Refining a minibinder against a DegV-like protein

The target is a DegV-like protein from Mycoplasmatota, possibly one domain of it: MYNIMKKIGILVDSFCGLSEDQVKNEYFEFLPLQFSIDGKNYIDNGKEISKKDLAILIAKSEKAFTSLPSLNTIEETLERMDKKFEKVFVFLTSSALSSTFQTVSVAAKKYKDKFIMIDNHFFANQVIEIGNFLIKKAKQGVGIERLIELAKEINEKSINFLIVKDLTNLIKGGRIKGIKKLVLNTFGLVLILKVTQYGITFSGIKKTIKGSMKKVSEKLIDFIGGIENLKNYEFKFMNAANEEMIVTAKNIVSKFGKDIDEKTQASATVMIHTGVECSSLGIWPKLSELKI

The starting design is an 85-residue minibinder: DDDDDDDDDEEVAAALAAAAIFQAFNAEQAKDYLRNHNTEHSKQYAKILQEELQEVLREAREALRKYERKHGRKAAVKLLKDIFN

Modelled complex:
């Protein structure tokens, strides 16, 4: 009788900015979000259009929408994971940004306590890094309750800011009173948004990408309690389709003796909602040095 | 130099003032929602909005003050009036 079941699995959605083939393995499952561009529907699995071509298509689009994974896909994925894993850590798009989290939470209730829903403000491929960390610690004998505490601790010690240059997609909405005036008065400027699991809020405006990245770096240092704490933290970066933001972010963090992964890409969801002239810069604790 | 000339720029000052008004509107809407739907999520969001509002207001006041010192009070008053159009 074969009854080996893996202790934990990880479920993420396509908000992580990676394709299905880049995410799925013996521990990870993937929920593709959906999107529509000028009347054509896509499943965000990386198989229908390249990220480069997607950025171009979004930049030229008149209408673009995002939606949660289909209910059938959610149910099939949960059923597969129920059979493979004793517990599943679920890291999805923040509940403040998408109904995917709540929809999956409801669907997961019939599996009792198997699916551990971790609401969060992680961004881009951060959920892959924490997933791998939890798998490693589980293999080392760390119990589920401690793994939950570690996931929450990492989230609490992390923050991400969005840097948005082209505000065209914010203007396209046109339905929010006052937002149009704000956007028109910020034309040609660089917007800074603070990302939290409770929502995204406005956090600054600068004239240049360099000014915005410098300001964000200062906010990140303040968040961790000062530069003397930076030795316990790492910068996190994501970019849609702006090369100047990559170069600028590298230059800024290098002044702290730090680096970024310049190849981390924005998801379709981020590009559709904030445009293709967008990056994020964030900070989180060095996972290897967390007290277990 | 790498100094932050953005702070006294007319466009940045105007944008920060407009953002302060927009953020104050969002913070007031969150307070109204909280009075009727007192959840932990709405409570935390209202707190975050209020904190960021104070930061944006501080930045807007500083930018407008720098603009006034550089361009005079009449220009600063005109800038504020133009935000409402």
């Amino acid at each position: 009788m074969y009854n080996i079941m893996k202790k934990i699995g990880i479920l993420v959605d396509s908000f992580c900015g990676l394709s299905e083939d880049q995410v799925k393995n013996e521990y990870f499952e993937f929920l593709p979000l959906q999107f529509s561009i000028d009347g054509k529907n896509y499943i965000d699995n990386g198989k229908e259009i390249s990220k480069k071509d997607l950025a171009i298509l979004i930049a030229k689009s008149e209408k673009a929408f995002t939606s949660l994974p289909s209910l059938n896909t959610i149910e099939e994925t949960l059923e597969r994971m129920d059979k493979k894993f004793e517990k599943v850590f679920v890291f999805l798009t923040s509940s403040a940004l998408s109904s995917t989290f709540q929809t999956v939470s409801v669907a997961a209730k019939k599996y009792k306590d198997k699916f551990i829903m971790i609401d969060n403000h992680f961004f881009a491929n951060q959920v892959i890094e924490i997933g791998n960390f939890l798998i490693k610690k589980a293999k080392q004998g760390v119990g589920i309750e401690r793994l939950i505490e570690l996931a929450k601790e990492i989230n609490e010690k992390s923050i991400n800011f969005l840097i948005v240059k082209d505000l065209t997609n914010l203007i396209k909405g046109g339905r929010i009173k006052g937002i149009k005036k704000l956007v028109l008065n910020t034309f040609g400027l660089v917007l800074i948004l603070k990302v939290t699991q409770y929502g995204i809020t406005f956090s600054g405006i600068k004239k240049t990408i360099k000014g915005s990245m410098k300001k964000v770096s200062e906010k990140l240092i303040d968040f961790i309690g000062g530069i003397e704490n930076l030795k316990n933290y790492e910068f996190k970066f994501m970019n849609a389709a702006n090369e100047e933001m990559i170069v600028t972010a590298k230059n800024i963090v290098s002044k702290f003796g730090k680096d970024i992964d310049e190849k981390t890409q924005a998801s379709a969801t981020v590009m559709i909602h904030t445009g293709v002239e967008c990056s994020s810069l964030g900070i989180w604790p060095k996972l290897s040095e967390l007290k277990i | 130099d790498d100094d932050d000339d953005d702070d006294d720029d007319e466009e940045v000052a105007a944008a920060l003032a407009a953002a302060a008004i927009f953020q104050a509107f969002n913070a007031e809407q969150a307070k109204d929602y909280l009075r009727n739907h007192n959840t932990e999520h709405s409570k935390q969001y209202a707190k975050i909005l209020q904190e960021e509002l104070q930061e944006v207001l501080r930045e807007a006041r500083e930018a407008l003050r720098k603009y006034e010192r550089k361009h005079g009070r009449k220009a600063a008053v005109k800038l504020l009036k133009d935000i409402f159009n």

The target site centers on strands bearing Thr201, Phe202 and Ile205. Around them lie Tyr198 in a loop, Leu182 and Asn185 in a helix, and several lysines. The binder meets this surface with its first two helices and an acidic N-terminal loop. All structures and outcomes here are computed, and none has been confirmed by experiment. Each candidate is compared with its parent, the best design so far.

The first candidate combines Asp9Ser and Ala15Gly. In the parent, Asp9 forms a salt bridge with target Lys207, and Ala15 rests against target Ile205. If both mutations are applied, binding is predicted to go up. Ser9 only grazes Lys207, while Gly15 lies lightly against the target's Asn185, Thr186, Leu189 and Ile205. Binder Gln23 gains contact with target Phe202. Removing a methyl group may let the first helix settle closer, but the two effects cannot be separated. Both mutations carry forward.

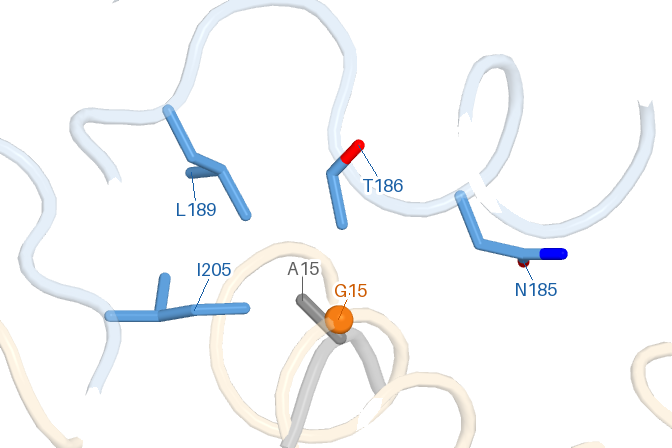
Ala15Gly near target Asn185, Thr186, Leu189 and Ile205, with the old side chain gray, the new one orange and target residues blue. Only one of the repeated predictions is pictured each time, with dashes for its possible hydrogen bonds; some don't hold up in repeat predictions, and the text doesn't count them.

Leu49Ile alters a residue of the second helix that lies against target Thr201. Computationally, this candidate binds unfavorably compared with the parent. Ile49 hardly reaches Thr201, and binder Gln23 loses its hold on target Phe202. Isoleucine branches nearer the backbone than leucine, which probably puts its bulk in the wrong place. Leu49 stays.

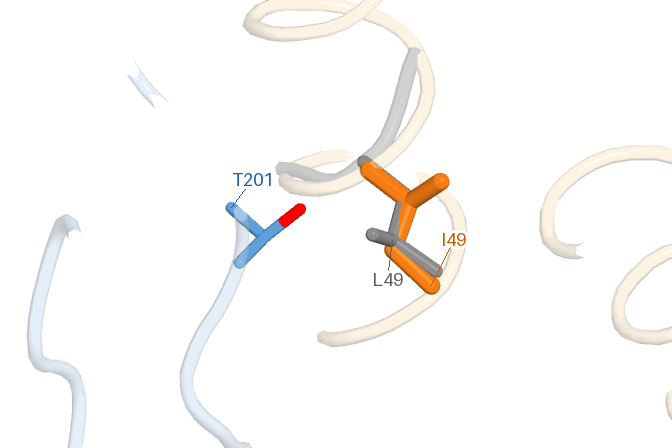
Leu49Ile beside target Thr201.

Glu59Ala removes the carboxylate that pairs with target Lys215. With it in place, predicted binding falls sharply. No reliable bound arrangement emerges, so new contacts cannot be read. The salt bridge plausibly anchors this part of the second helix, and Glu59 is retained.

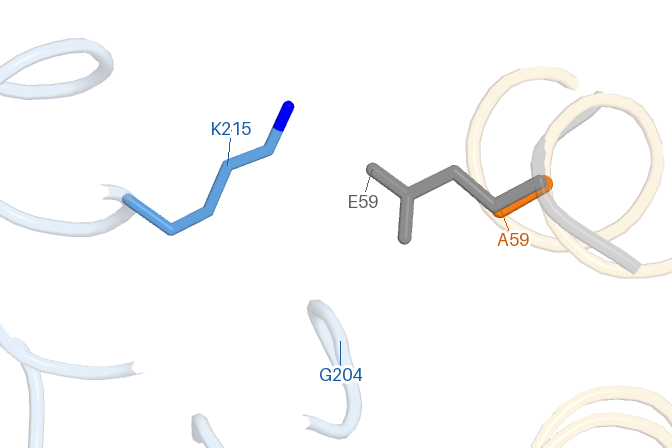
Glu59Ala laid onto the parent's pose, with target Gly204 and Lys215.

Glu10Asp shortens a first-helix residue that has no lasting contact with the target. If it is applied, binding is expected to go up. Asp10 also stays clear of the target, so the contacts do not explain the gain. This candidate becomes the parent.

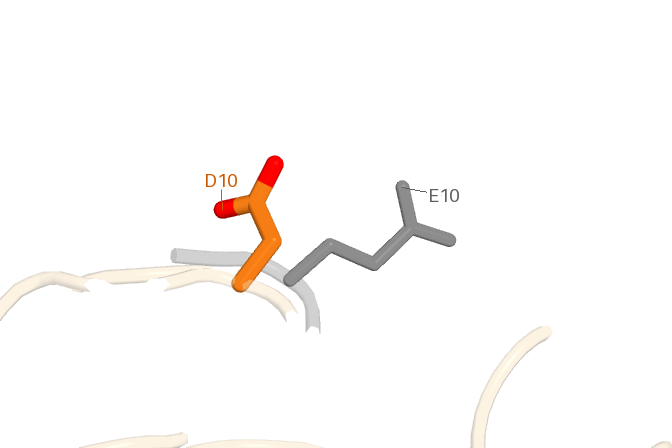
Glu10Asp, with no target residue close enough to draw.

Ala14Gln and Ile48Phe come together. Ala14 brushes target Asn185, and Ile48 sits against target Thr196 and Tyr198. Computationally, the pair binds less favorably than the parent. The binder docks differently, with Gln14 on target Ile205 and Lys206, and Phe48 extending its reach to target Thr201. Either larger side chain might disturb the original fit, and neither is kept.

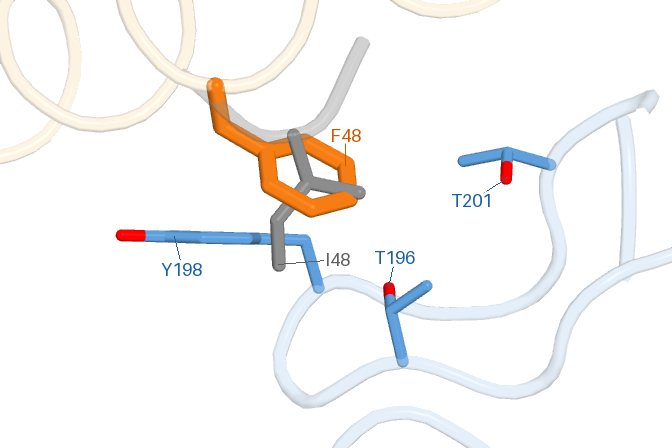
Ile48Phe with target Thr196, Tyr198 and Thr201.

The next candidate carries Asp2Glu and Phe22Lys. Asp2 makes no persistent contact, whereas Phe22 nestles against target Ile179 and Leu182. With these mutations, predicted binding drops steeply, and the binder cannot be placed with confidence. Putting a charge on a hydrophobic patch is the likelier cause, although Phe22Lys is not tested alone. The parent stands.

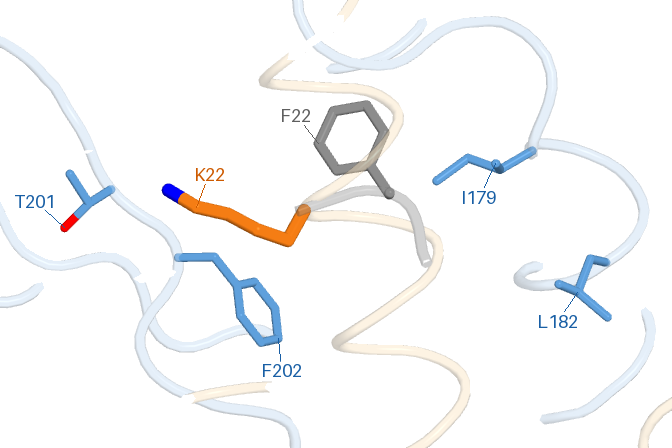
Phe22Lys with target Ile179, Leu182, Thr201 and Phe202.

Ala18Gly deletes a methyl group that presses against target Asn185. If it is applied, binding is predicted to go down greatly. No dependable complex is found. Glycine offers no side chain to Asn185 and may also loosen the helix, so the mutation is discarded.

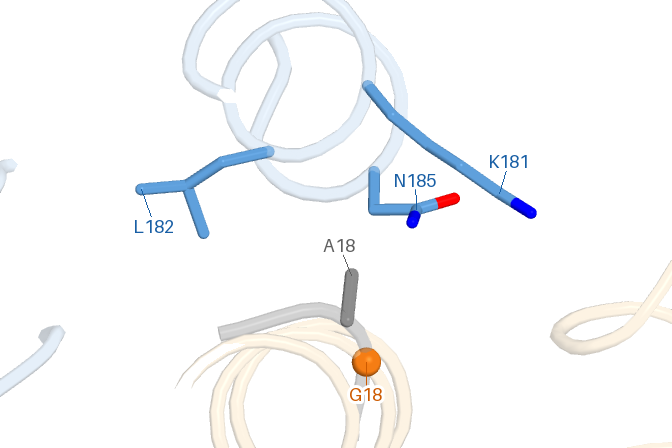
Ala18Gly near target Lys181, Leu182 and Asn185.

Leu16His is paired with Asn85Gln. Leu16 leans on target Ile205, and the terminal Asn85 makes a backbone hydrogen bond to target Lys181. Computationally, this candidate binds far less favorably than the parent. Its position on the target is uncertain. Glutamine preserves the backbone groups, so suspicion falls on the polar histidine facing Ile205, though the pair cannot prove it. Both are dropped.

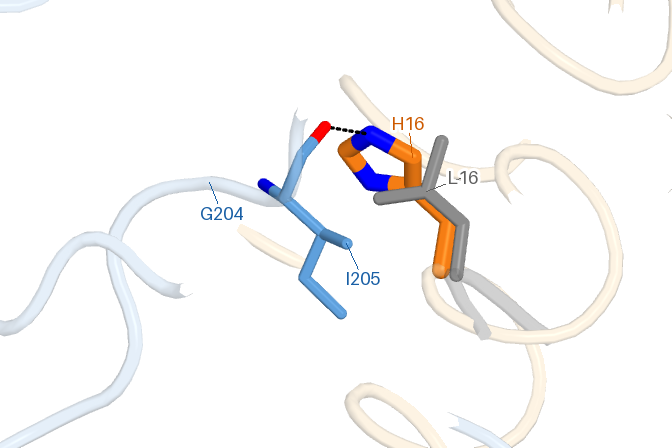
Leu16His beside target Gly204 and Ile205.

Ala14Tyr and Val56Ile enlarge two side chains. Ala14 is only just in contact with target Asn185, while Val56 lies on target Phe202 and Ser203. With both in place, predicted binding rises. Tyr14 still only skims Asn185, Ile56 lightly touches target Gly204, and binder Glu55 gains a salt bridge with target Lys219. A small adjustment in seating may be responsible, but neither mutation can be credited alone. Both enter the parent.

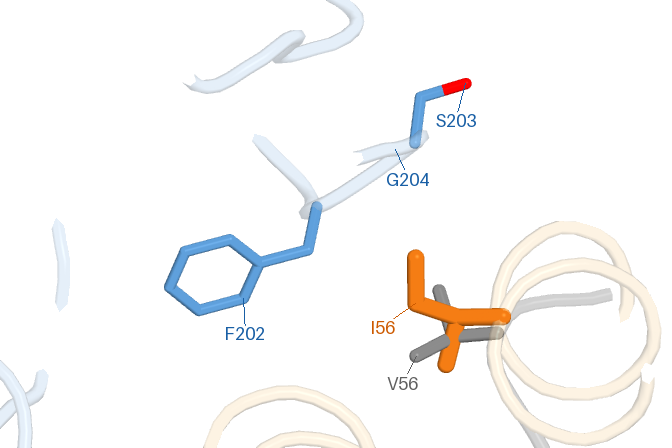
Val56Ile with target Phe202, Ser203 and Gly204.

His41Arg replaces a ring that rests on target Tyr198. If it is applied, binding is expected to go down. Arg41 keeps that contact and adds hydrogen bonds to target Ser95 and the backbone of target Gln197. These may not repay the cost of ordering a long side chain and stripping water from its charge. His41 remains.

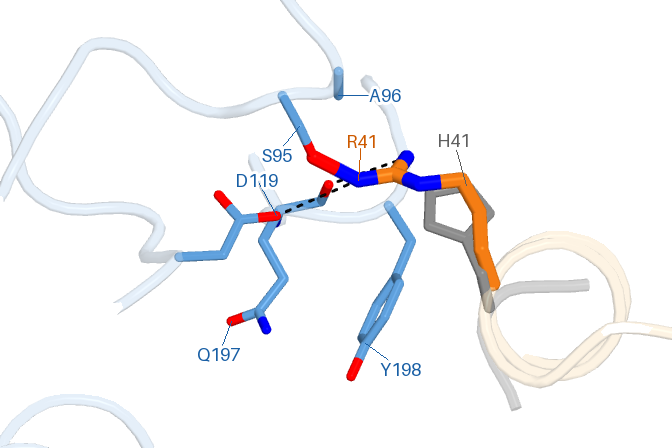
His41Arg among target Ser95, Ala96, Asp119, Gln197 and Tyr198.

Glu52Asp shortens a residue that contacts target Thr201, forms a salt bridge with target Lys194 and hydrogen bonds to target Ser203. Computationally, the candidate binds comparably to the parent. Asp52 preserves the salt bridge and moves its hydrogen bond to Thr201, suggesting that either acid can serve. The parent keeps Glu52.

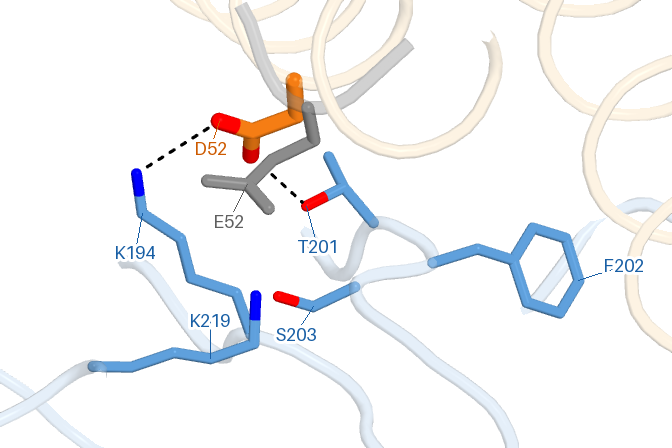
Glu52Asp with target Lys194, Thr201, Phe202, Ser203 and Lys219.

Ala19Leu adds bulk at a position facing target Phe202. With it in place, predicted binding stays about level. Leu19 also reaches target Leu182, Gly204 and Ile205, but binder Leu49 loses target Thr201 and binder Asp82 loses its backbone hydrogen bond to target Lys181. Gains and losses seem to cancel, and Ala19 stays.

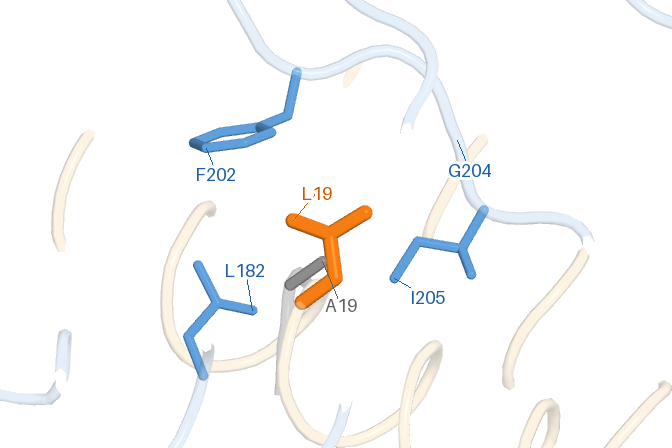
Ala19Leu among target Leu182, Phe202, Gly204 and Ile205.

Gly15Ala restores the original alanine, this time with Gln44Lys. Gly15 lies lightly against target Ile205 and its neighbors, and Gln44 contacts target Tyr198. If both are applied, binding is predicted to go down sharply. The binder adopts another orientation, in which Ala15 has no stable contact and Lys44 hydrogen bonds to Tyr198. This fits a preference for glycine at 15, but added positive charge near a lysine-rich target could also be responsible. Neither is adopted.

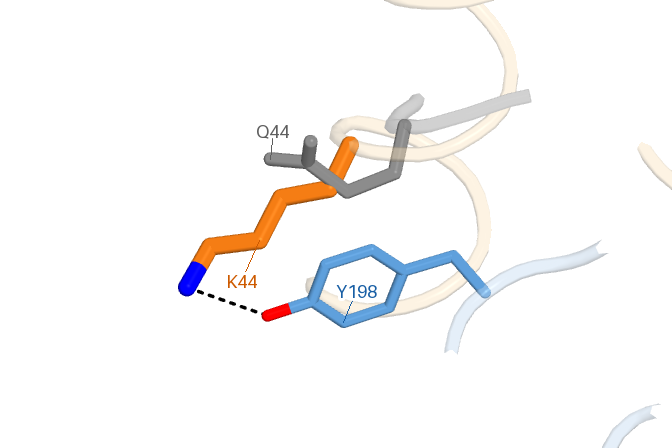
Gln44Lys beside target Tyr198.

His41Phe is combined with Leu49Ile, changing residues that meet target Tyr198 and Thr201, respectively. Computationally, the pair binds far less favorably than the parent. Phe41 stays on Tyr198, but Ile49 scarcely meets Thr201. The binder shifts, and its Val12, Leu16 and Ala18 lose their target contacts. Leu49Ile has already been unfavorable alone, so the role of Phe41 is unclear. The parent is unchanged.

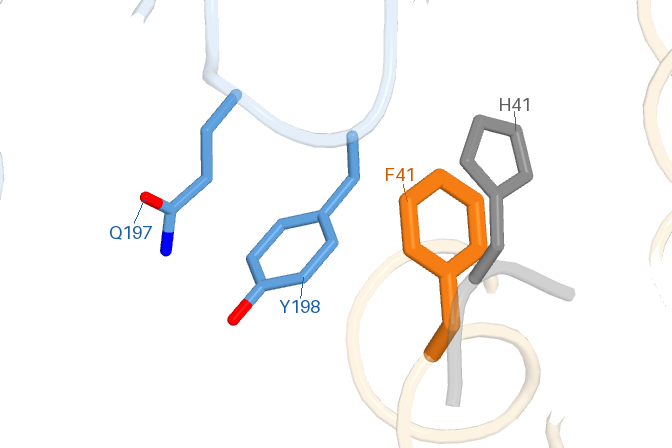
His41Phe with target Gln197 and Tyr198.

Ala18Ser adds a hydroxyl to the side chain lying against target Asn185. With it in place, predicted binding rises. Ser18 keeps the contact and hydrogen bonds to Asn185, as do binder Tyr14 and the backbone of binder Ile83, although the salt bridge from Glu55 to target Lys219 disappears. Unlike glycine, serine apparently both fills the space and satisfies the neighboring amide. It carries forward.

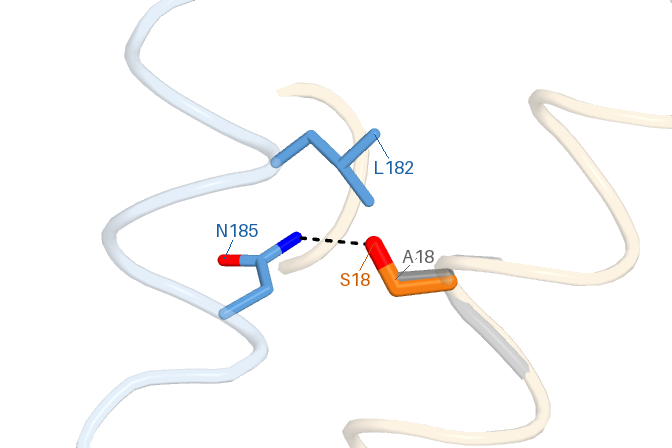
Ala18Ser beside target Leu182 and Asn185.

Leu49Ile is now made alone in this parent, where Leu49 still rests on target Thr201. If it is applied, binding is expected to go down greatly. Ile49 again makes only marginal contact, and the binder shifts, pulling its Asp6 from target Lys206 and Lys207. The recurring loss suggests that leucine's shape helps seat the whole binder, and Leu49 is kept.

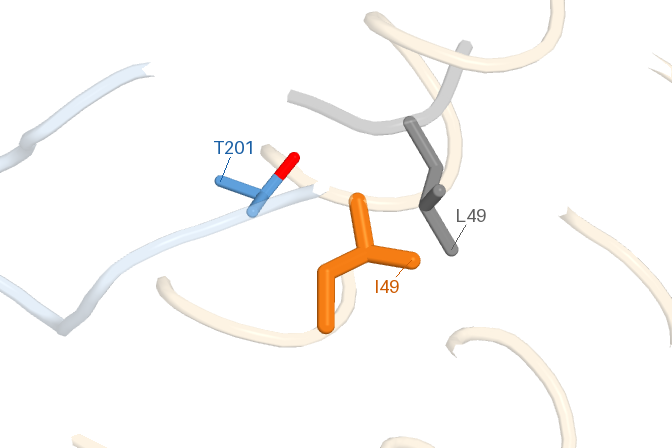
Leu49Ile in the Ser18 parent, beside target Thr201.

The best design overall carries Asp9Ser, Glu10Asp, Ala14Tyr, Ala15Gly, Ala18Ser and Val56Ile. It is predicted to bind far better than the starting design, with a confidently modelled interface: DDDDDDDDSDEVAYGLASAAIFQAFNAEQAKDYLRNHNTEHSKQYAKILQEELQEILREAREALRKYERKHGRKAAVKLLKDIFN

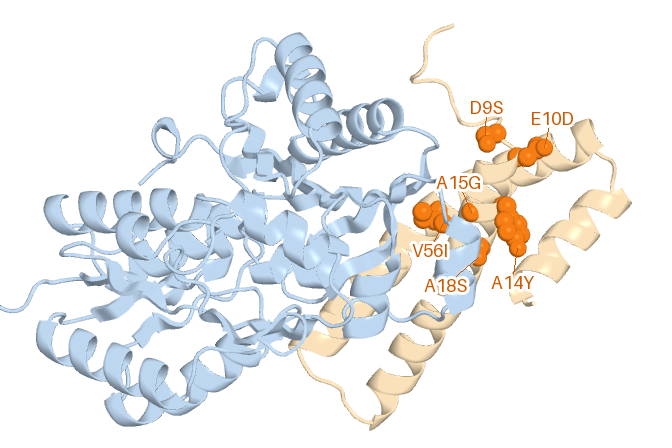
The final complex, with the target pale blue, the binder pale orange and side chains that differ from the start as orange spheres.

For this target, the predictions favor a hydrophobic center with polar and acidic partners around it. The clearest preferences are binder Leu49 against target Thr201, a small hydrogen-bonding residue at 18 for target Asn185, and an acid at 59 for target Lys215. Paired mutations suggest, less firmly, keeping Phe22 on target Ile179 and Leu182, Leu16 on target Ile205, and glycine at 15. Binder His41, Gln44, Tyr45 and Ile48 cover target Tyr198, while the acidic N-terminal loop meets target Lys206, Lys210 and Lys214. Either acid at 52 suits target Lys194, and position 19 accepts alanine or leucine.

The predictions disfavor isoleucine at 49, glycine at 18, alanine at 59 and arginine at 41, and probably polar or charged side chains on the hydrophobic patches. Added contacts alone are a poor guide, since a side chain can gain partners while the modelled complex as a whole gains nothing.